# Nanobody interface with a Hellea pyrophosphokinase

The target was 2-amino-4-hydroxy-6-hydroxymethyldihydropteridine pyrophosphokinase from Hellea sp.

Target sequence: MLKSKKIYIAFGANLDNPKVTFKSVISELRKYNIEIIKFSNLWASPAWPEGSCQPDYINACAEIFYHGSDISLLKLLHTVENCFGRKRTVKNESRSIDLDILDFHSKHIIHENGLILPHPRMQNRAFVLLPLKEVASSWRDPVSGLSIDDLICKLPESDVLNTVSLGPLF

Starting nanobody, numbered sequentially along the chain: QVQLVESGGGLVRTGGSLRLSCAASGSVFSIYKAKWYRQAPGLQREWIATIKEYGGLYYASSVEGRFTGSRENEETVYLYLNNLEPEDTAVYYCEVSFGFSRPSYWGQGTQVTVSS

Predicted complex (target, then binder):
Amino acid sequence: MLKSKKIYIAFGANLDNPKVTFKSVISELRKYNIEIIKFSNLWASPAWPEGSCQPDYINACAEIFYHGSDISLLKLLHTVENCFGRKRTVKNESRSIDLDILDFHSKHIIHENGLILPHPRMQNRAFVLLPLKEVASSWRDPVSGLSIDDLICKLPESDVLNTVSLGPLF
Amino acid sequence: QVQLVESGGGLVRTGGSLRLSCAASGSVFSIYKAKWYRQAPGLQREWIATIKEYGGLYYASSVEGRFTGSRENEETVYLYLNNLEPEDTAVYYCEVSFGFSRPSYWGQGTQVTVSS
Repeated sequence: MLKSKKIYIAFGANLDNPKVTFKSVISELRKYNIEIIKFSNLWASPAWPEGSCQPDYINACAEIFYHGSDISLLKLLHTVENCFGRKRTVKNESRSIDLDILDFHSKHIIHENGLILPHPRMQNRAFVLLPLKEVASSWRDPVSGLSIDDLICKLPESDVLNTVSLGPLF
Repeated sequence: QVQLVESGGGLVRTGGSLRLSCAASGSVFSIYKAKWYRQAPGLQREWIATIKEYGGLYYASSVEGRFTGSRENEETVYLYLNNLEPEDTAVYYCEVSFGFSRPSYWGQGTQVTVSS
């Protein structure tokens, strides 16, 4: 039986203009034959530490189409991150984007180079699971067998309440 | 409050090796992502390696096979520089973040000089 061929990635930013940035990231991904199939709303959560002058963290998830391997995808996502992570805003601090693979074909994958899929820590985070539900409502964690709704129910209630939808990118 | 200190640079002959260290202090969170860059005089900063927690290790083609990154612990990452050449002469910087979507921080750099 063939497993799902769906691939999910996470977008994260702490930049002043996340909508503009994410649109540019999507355009850059297309150059590498990475196409967005579904894109979630943008979700905001408070910057940490509390009371900092930093902008809110902005997150989204996408289902993508990509022909290559998980390792080749990881390399391409890293390349795209580097296109957007070169700017410095303050002397010893910079703001950037993050692109991570969340799930690759519903498989539990452990690579010698340190890549582990599904991502072990992001499944416990409201800023990942809430946007992921929007693009992957039927997804089940291949390690635990839990549905996305089951995982969300296990989150601290405050994390869910503090993670707020900002509406669609487009 | 977060401080990053790169260390381990120095003068070394062609073919030699160095271990660079990037140590973080002042964060309650472990390192999520570390990137290494280098900048030779008069040139633009060049990305050379990335280490992500659970996200693998990646290298620029210019250093692949010669440089190896590793995560020592929650606060420290290393970059092993092997078979060094004069064109590897640069100030080496690390950029570290402590979570997905969180800002990154830079150190002041450590000088590596490779003599013939």

Every structure and binding outcome described here was computed, not measured.

## The CDR loops across the target surface

The first variant changed Y to I at position 32, G to A at 55, F to W at 100 and R to N at 102. In simulations of the complex, it was predicted to bind far less favorably than its parent, the starting nanobody. In CDR1, I32 could not make the tyrosine's hydrogen bond to target D100. In CDR3, F100 had nestled among target A10, F11, G12, D98, D100 and F127, whereas W100 lay against H119, F127 and V128. N102 met target W48 instead of Y57, and the whole binder shifted, so no single change could be blamed.

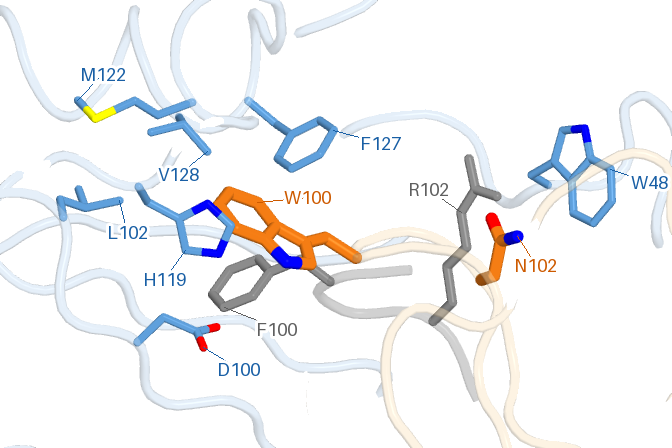
F to W at 100 and R to N at 102, with old side chains gray, new ones orange and target residues, including W48, H119 and F127, blue. The close-ups each come from a single predicted structure, whose polar contacts are dashed; the text counts only contacts that most of the models share.

After K to T at position 35, Y to I at 54, Y to V at 58 and R to I at 102, the binder was predicted to hold on more loosely than the parent. T35 lost the lysine's hydrogen bond to target N82. In a shifted pose, I54 kept its backbone bond to target I116 but no longer lay against R121, and the smaller V58 did not reach target K75.

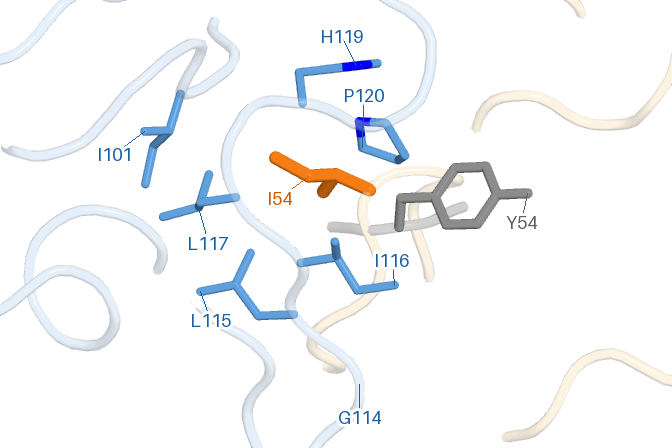
Y to I at 54, with target L115, I116, H119 and P120.

With G to N at position 55 alone, the predicted grip tightened. This CDR2 glycine had only grazed the target. Asparagine rested against target L74 and D100 and hydrogen-bonded to the backbone of I101, apparently filling unused space with a suitably polar group. This variant became the parent.

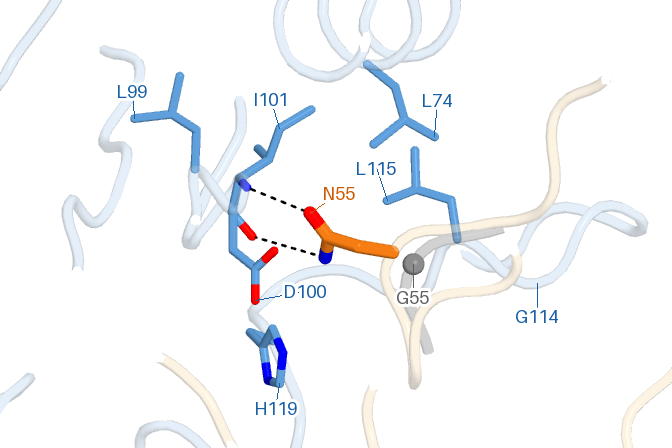
G to N at 55, with target L74, D100 and I101.

Next came Y to Q at position 32, Y to T at 54, G to S at 56 and P to R at 103, giving a binder predicted to be far looser than the parent. It could not be placed reliably on the target, so its contacts were unknown. Removing both tyrosines was a plausible cause, since Y32 had bonded to target D100 and Y54 had covered target I116 and H119 to R121.

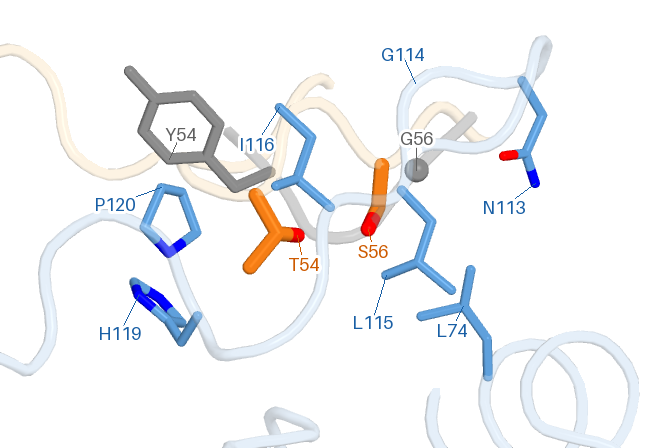
Y to T at 54 and G to S at 56, with target L74, N113, I116 and P120.

## Around target R121 and F127

Versus the parent, the variant with G to S at position 99 was computed to be the weaker binder. The CDR3 glycine had brushed target D98, and serine merely brushed F127. These contacts did not explain the loss.

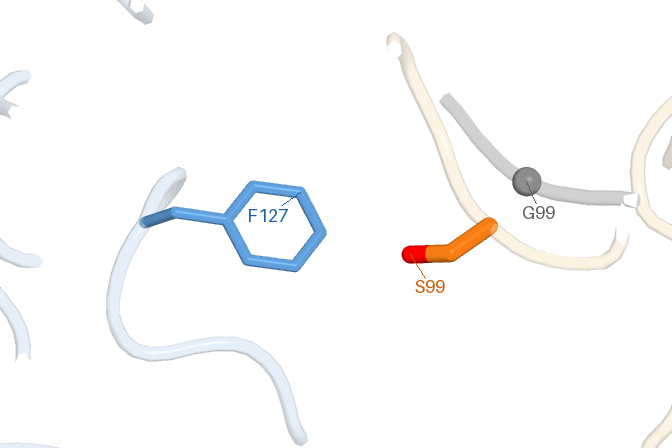
G to S at 99, with target F127.

Changing E to S at position 53 gave less favorable predicted binding than the parent's. The CDR2 glutamate had formed a salt bridge with target R121, while the short, neutral serine only skimmed H119. New bonds elsewhere, including one from binder Y54 to R121, evidently did not make up for the lost charge pair.

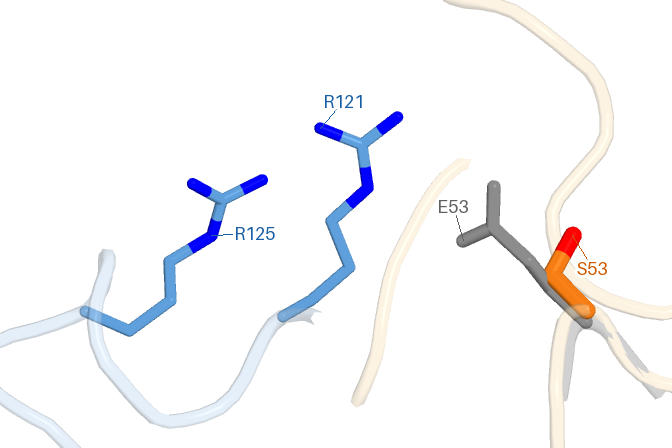
E to S at 53, with target R121 and R125.

After L to I at position 57 and F to D at 98, the modelled hold was far looser than the parent's. I57 preserved the backbone bond to target N113. Binder F98 had made no lasting contact, and the aspartate only approached target R121 and R125. Elsewhere, framework W106 lost its bonds to target N92 and S94, and framework R71 came near the like-charged target R121. Either effect may have contributed.

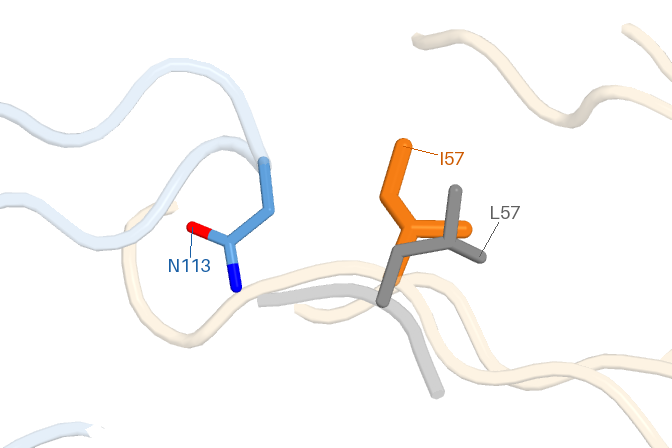
L to I at 57, with target N113.

## CDR2 and the target helix at H78

With T to N at position 50, K to A at 52, Y to H at 54 and F to E at 100, the predicted grip loosened greatly, and no dependable binding arrangement emerged. In the parent, T50 had hydrogen-bonded to target H78, and K52 had paired with target E81 and D100. Binder F100 had sat beside target D98 and D100, where a glutamate would probably be repelled. The individual costs could not be separated.

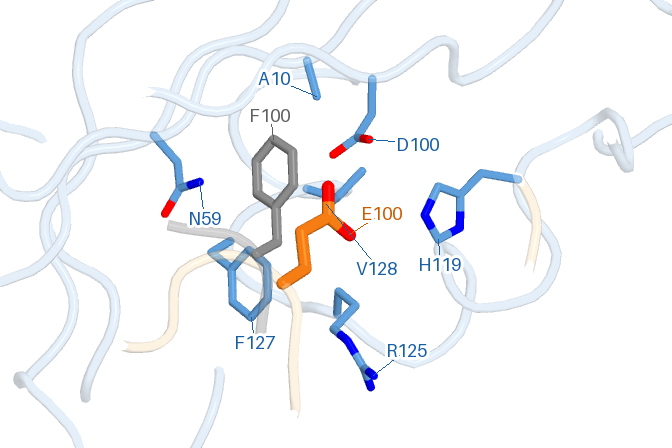
F to E at 100, with target A10, D100, R125 and F127.

The next variant combined L to I at position 57 with Y to F at 58, and was predicted to be a tighter binder than the parent. I57 again kept the backbone bond to target N113. Y58 had leaned only on target H78 in this parent, whereas F58 also reached L74 and K75. A ring without the hydroxyl may have suited this partly nonpolar helix face, though neither change was tested alone. Both were carried into the new parent.

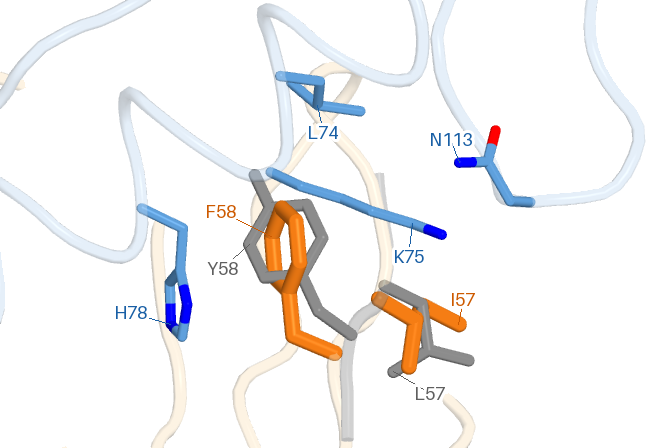
Y to F at 58 and L to I at 57, with target L74, K75, H78 and N113.

## CDR3 and the neighboring aromatic residues

Against that parent, a variant with E to D at position 53, N to G at 55, F to W at 100 and P to R at 103 was probably the weaker binder, by the predictions. D53 retained the salt bridge to target R121, but G55 gave up the bond to target I101. The bulky W100 moved away from target A10 to G12 toward H119, M122 and R125, and neighboring S101 lost its bonds to target N59 and D98. The tryptophan's broad contacts did not rescue the combination.

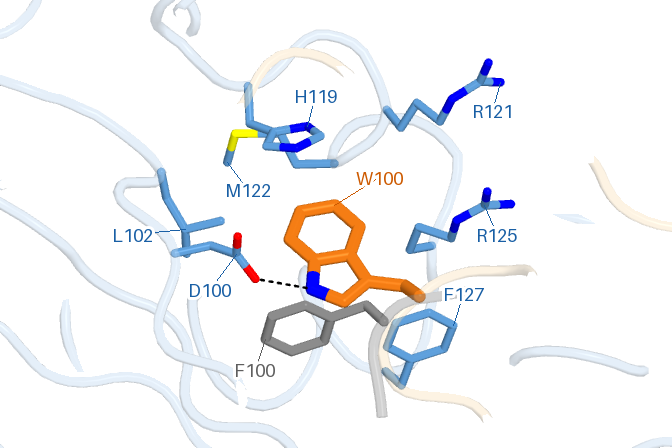
F to W at 100, with target D100, H119, M122, R125 and F127.

G to S at position 99 was then tried on the current parent, and the variant was computed to bind less favorably. Serine again only grazed target F127, and binder T50 lost its hydrogen bond to target H78. The local contacts offered no clear cause.

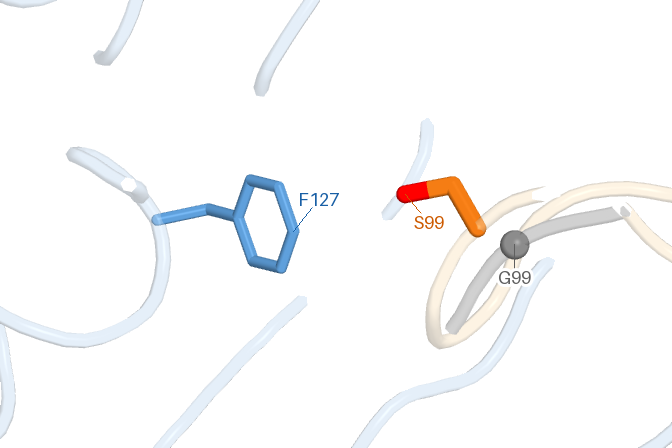
G to S at 99, with target F127.

After Y to G at position 54, the binder was expected to hold on more loosely than the parent. The backbone bond to target I116 survived, but the ring's contacts with I116, H119, P120 and R121 vanished, and binder Y32 lost packing against target D98 and D100. This single change suggested that the side chain mattered in its own right, beyond the backbone pairing.

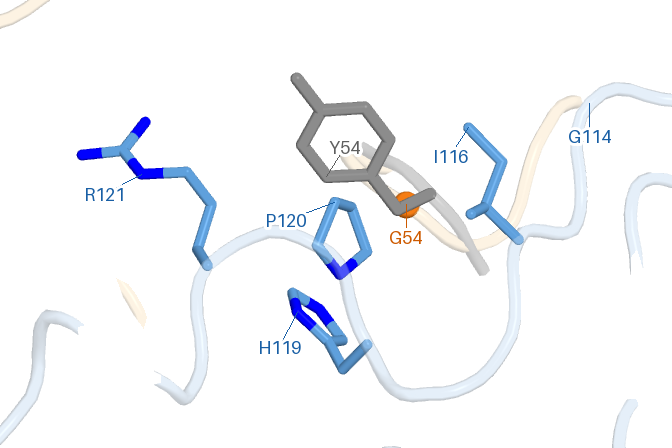
Y to G at 54, with target I116, H119, P120 and R121.

With N to G at position 55, F to D at 98, G to S at 99 and P to R at 103, the computed grip loosened. The binder shifted, with S99 bonding to target R125 and R103 lying against target W48, while binder D98 found no stable partner. CDR2 lost the bonds from position 55 to target I101 and from I57 to target N113, which may have outweighed the gains.

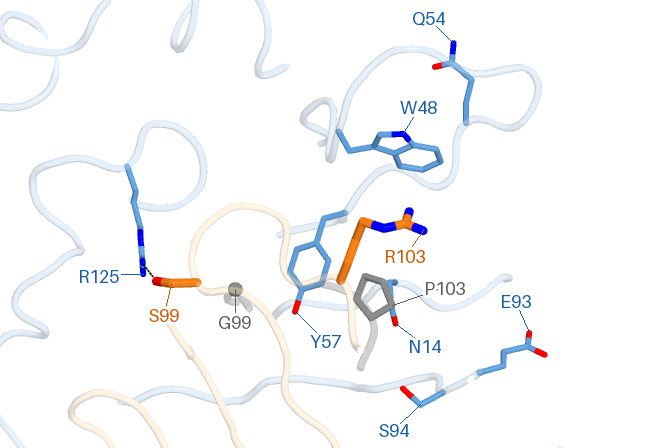
P to R at 103 and G to S at 99, with target W48, Q54 and R125.

The following variant paired V to I at position 28 with F to D at 98 and was predicted to be a looser binder than the parent. Neither position touched the target consistently, before or after. The effect seemed indirect, as binder F29 left target W48, and the bonds from T50 to target H78 and S101 to target N59 disappeared.

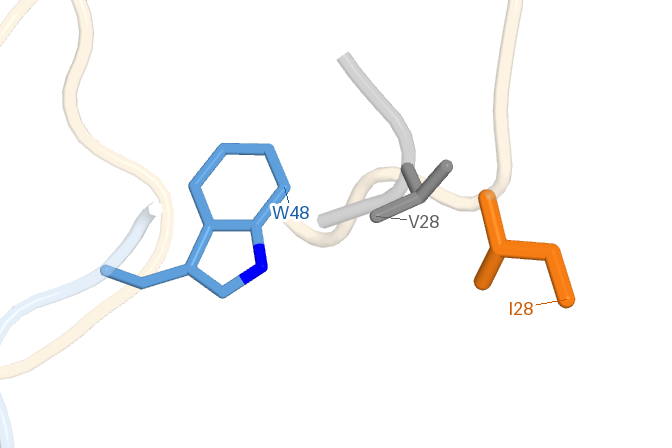
V to I at 28, with target W48.

Versus the parent, the variant with Y to F at position 32 and F to I at 100 was likely the weaker binder in the models. F32 still lay against target D98 and D100 but lacked the hydroxyl that had bonded to D100. The smaller I100 lost touch with target F11, L99 and D100. Binder S104 and W106 also lost backbone bonds to the target.

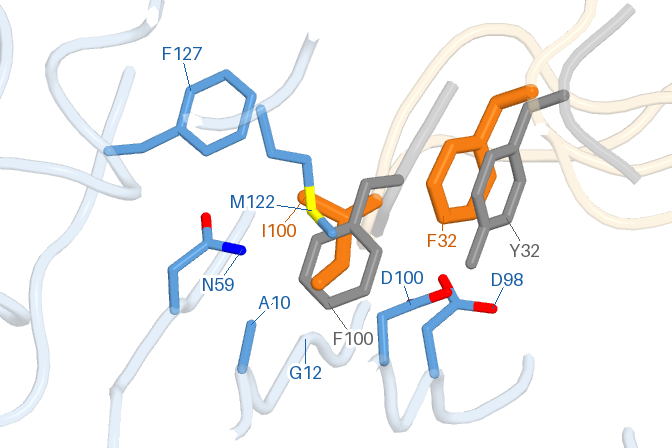
F to I at 100 and Y to F at 32, with target A10, G12, D98, D100 and F127.

## The acidic strand and the W48 loop

In simulations, a variant with K to N at position 52 and F to L at 58 was predicted to bind about as favorably as the parent, which was retained. N52 gave up the salt bridges to target E81 and D100, while L58 added contacts with target I71 and L115. The binder moved, bringing its K35 into a salt bridge with target E81 and switching Y32's hydrogen bond from target D100 to R125. These replacements may have offset the losses.

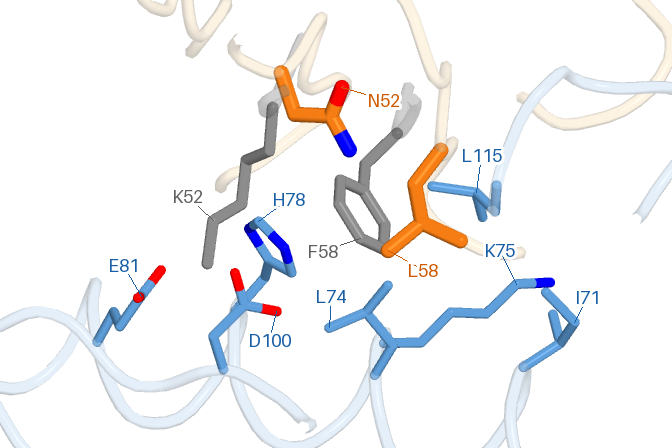
F to L at 58 and K to N at 52, with target I71, L74, H78, E81 and D100.

After V to I at position 28, S to T at 97, F to D at 98 and G to S at 99, the binder was predicted to hold on more tightly than the parent. I28 and T97 made no sustained target contact, and S99 only brushed target R125 and F127. The pose shifted, however: binder D98 hydrogen-bonded to target W48, S101 settled against the same tryptophan, and R102 bonded to target Y57. Binder W47 and T50 let go of target H78.

Three of these changes had appeared in losing variants, and only T97 was new. It may have helped reshape CDR3, but it was never isolated, so the gain belonged to the combination. All four changes were kept.

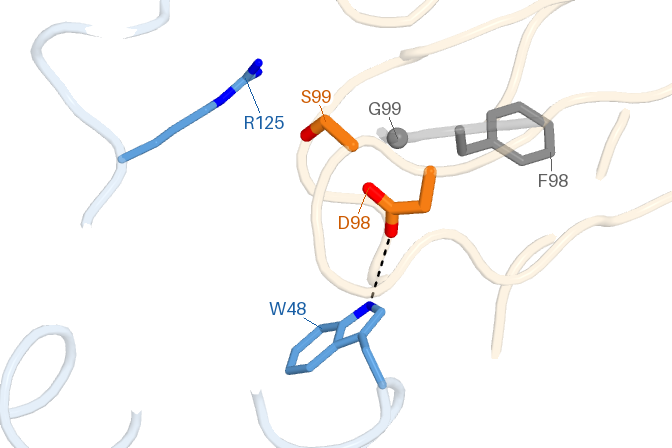
G to S at 99 and F to D at 98, with target W48 and R125.

## What the target favored

That last variant was the best overall, with a confidently modelled interface and far better predicted binding than the start. It carried I28, N55, I57, F58, T97, D98 and S99.

Final sequence: QVQLVESGGGLVRTGGSLRLSCAASGSIFSIYKAKWYRQAPGLQREWIATIKEYNGIFYASSVEGRFTGSRENEETVYLYLNNLEPEDTAVYYCEVTDSFSRPSYWGQGTQVTVSS

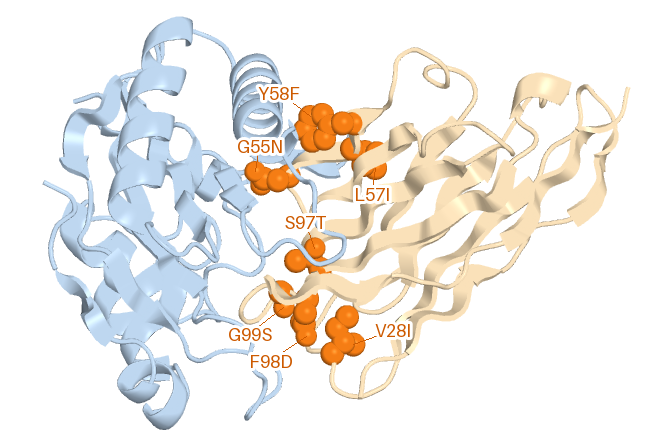
The final complex, with the target pale blue, the binder pale orange and side chains differing from the start as orange spheres.

The predictions favored an interface carried largely by CDR2. They preferred an acid at binder position 53 near target R121 and R125, tyrosine at 54 over the H119 to R121 loop, and asparagine at 55 bonding to the I101 backbone. Position 57 paired with target N113 through its backbone, and a nonpolar side chain at 58 suited target L74 and H78.

The target's acidic E81, D98 and D100 were met by binder K33, K52 and R102 and by the hydroxyl of Y32, although K52 proved replaceable alongside L58. In the final pose, binder F29, D98, F100, S101 and P103 gathered around target W48. F100 had thus left its earlier pocket, so its exact role depended on the pose.

The models argued against removing the charge at 53, the side chain at 54 or the asparagine at 55. Every variant that replaced Y32 or F100 also lost ground, though always with other changes present. Serine at 99 without companion changes, and aspartate at 98 outside the final combination, were best avoided, as the predictions favored them only together with I28 and T97.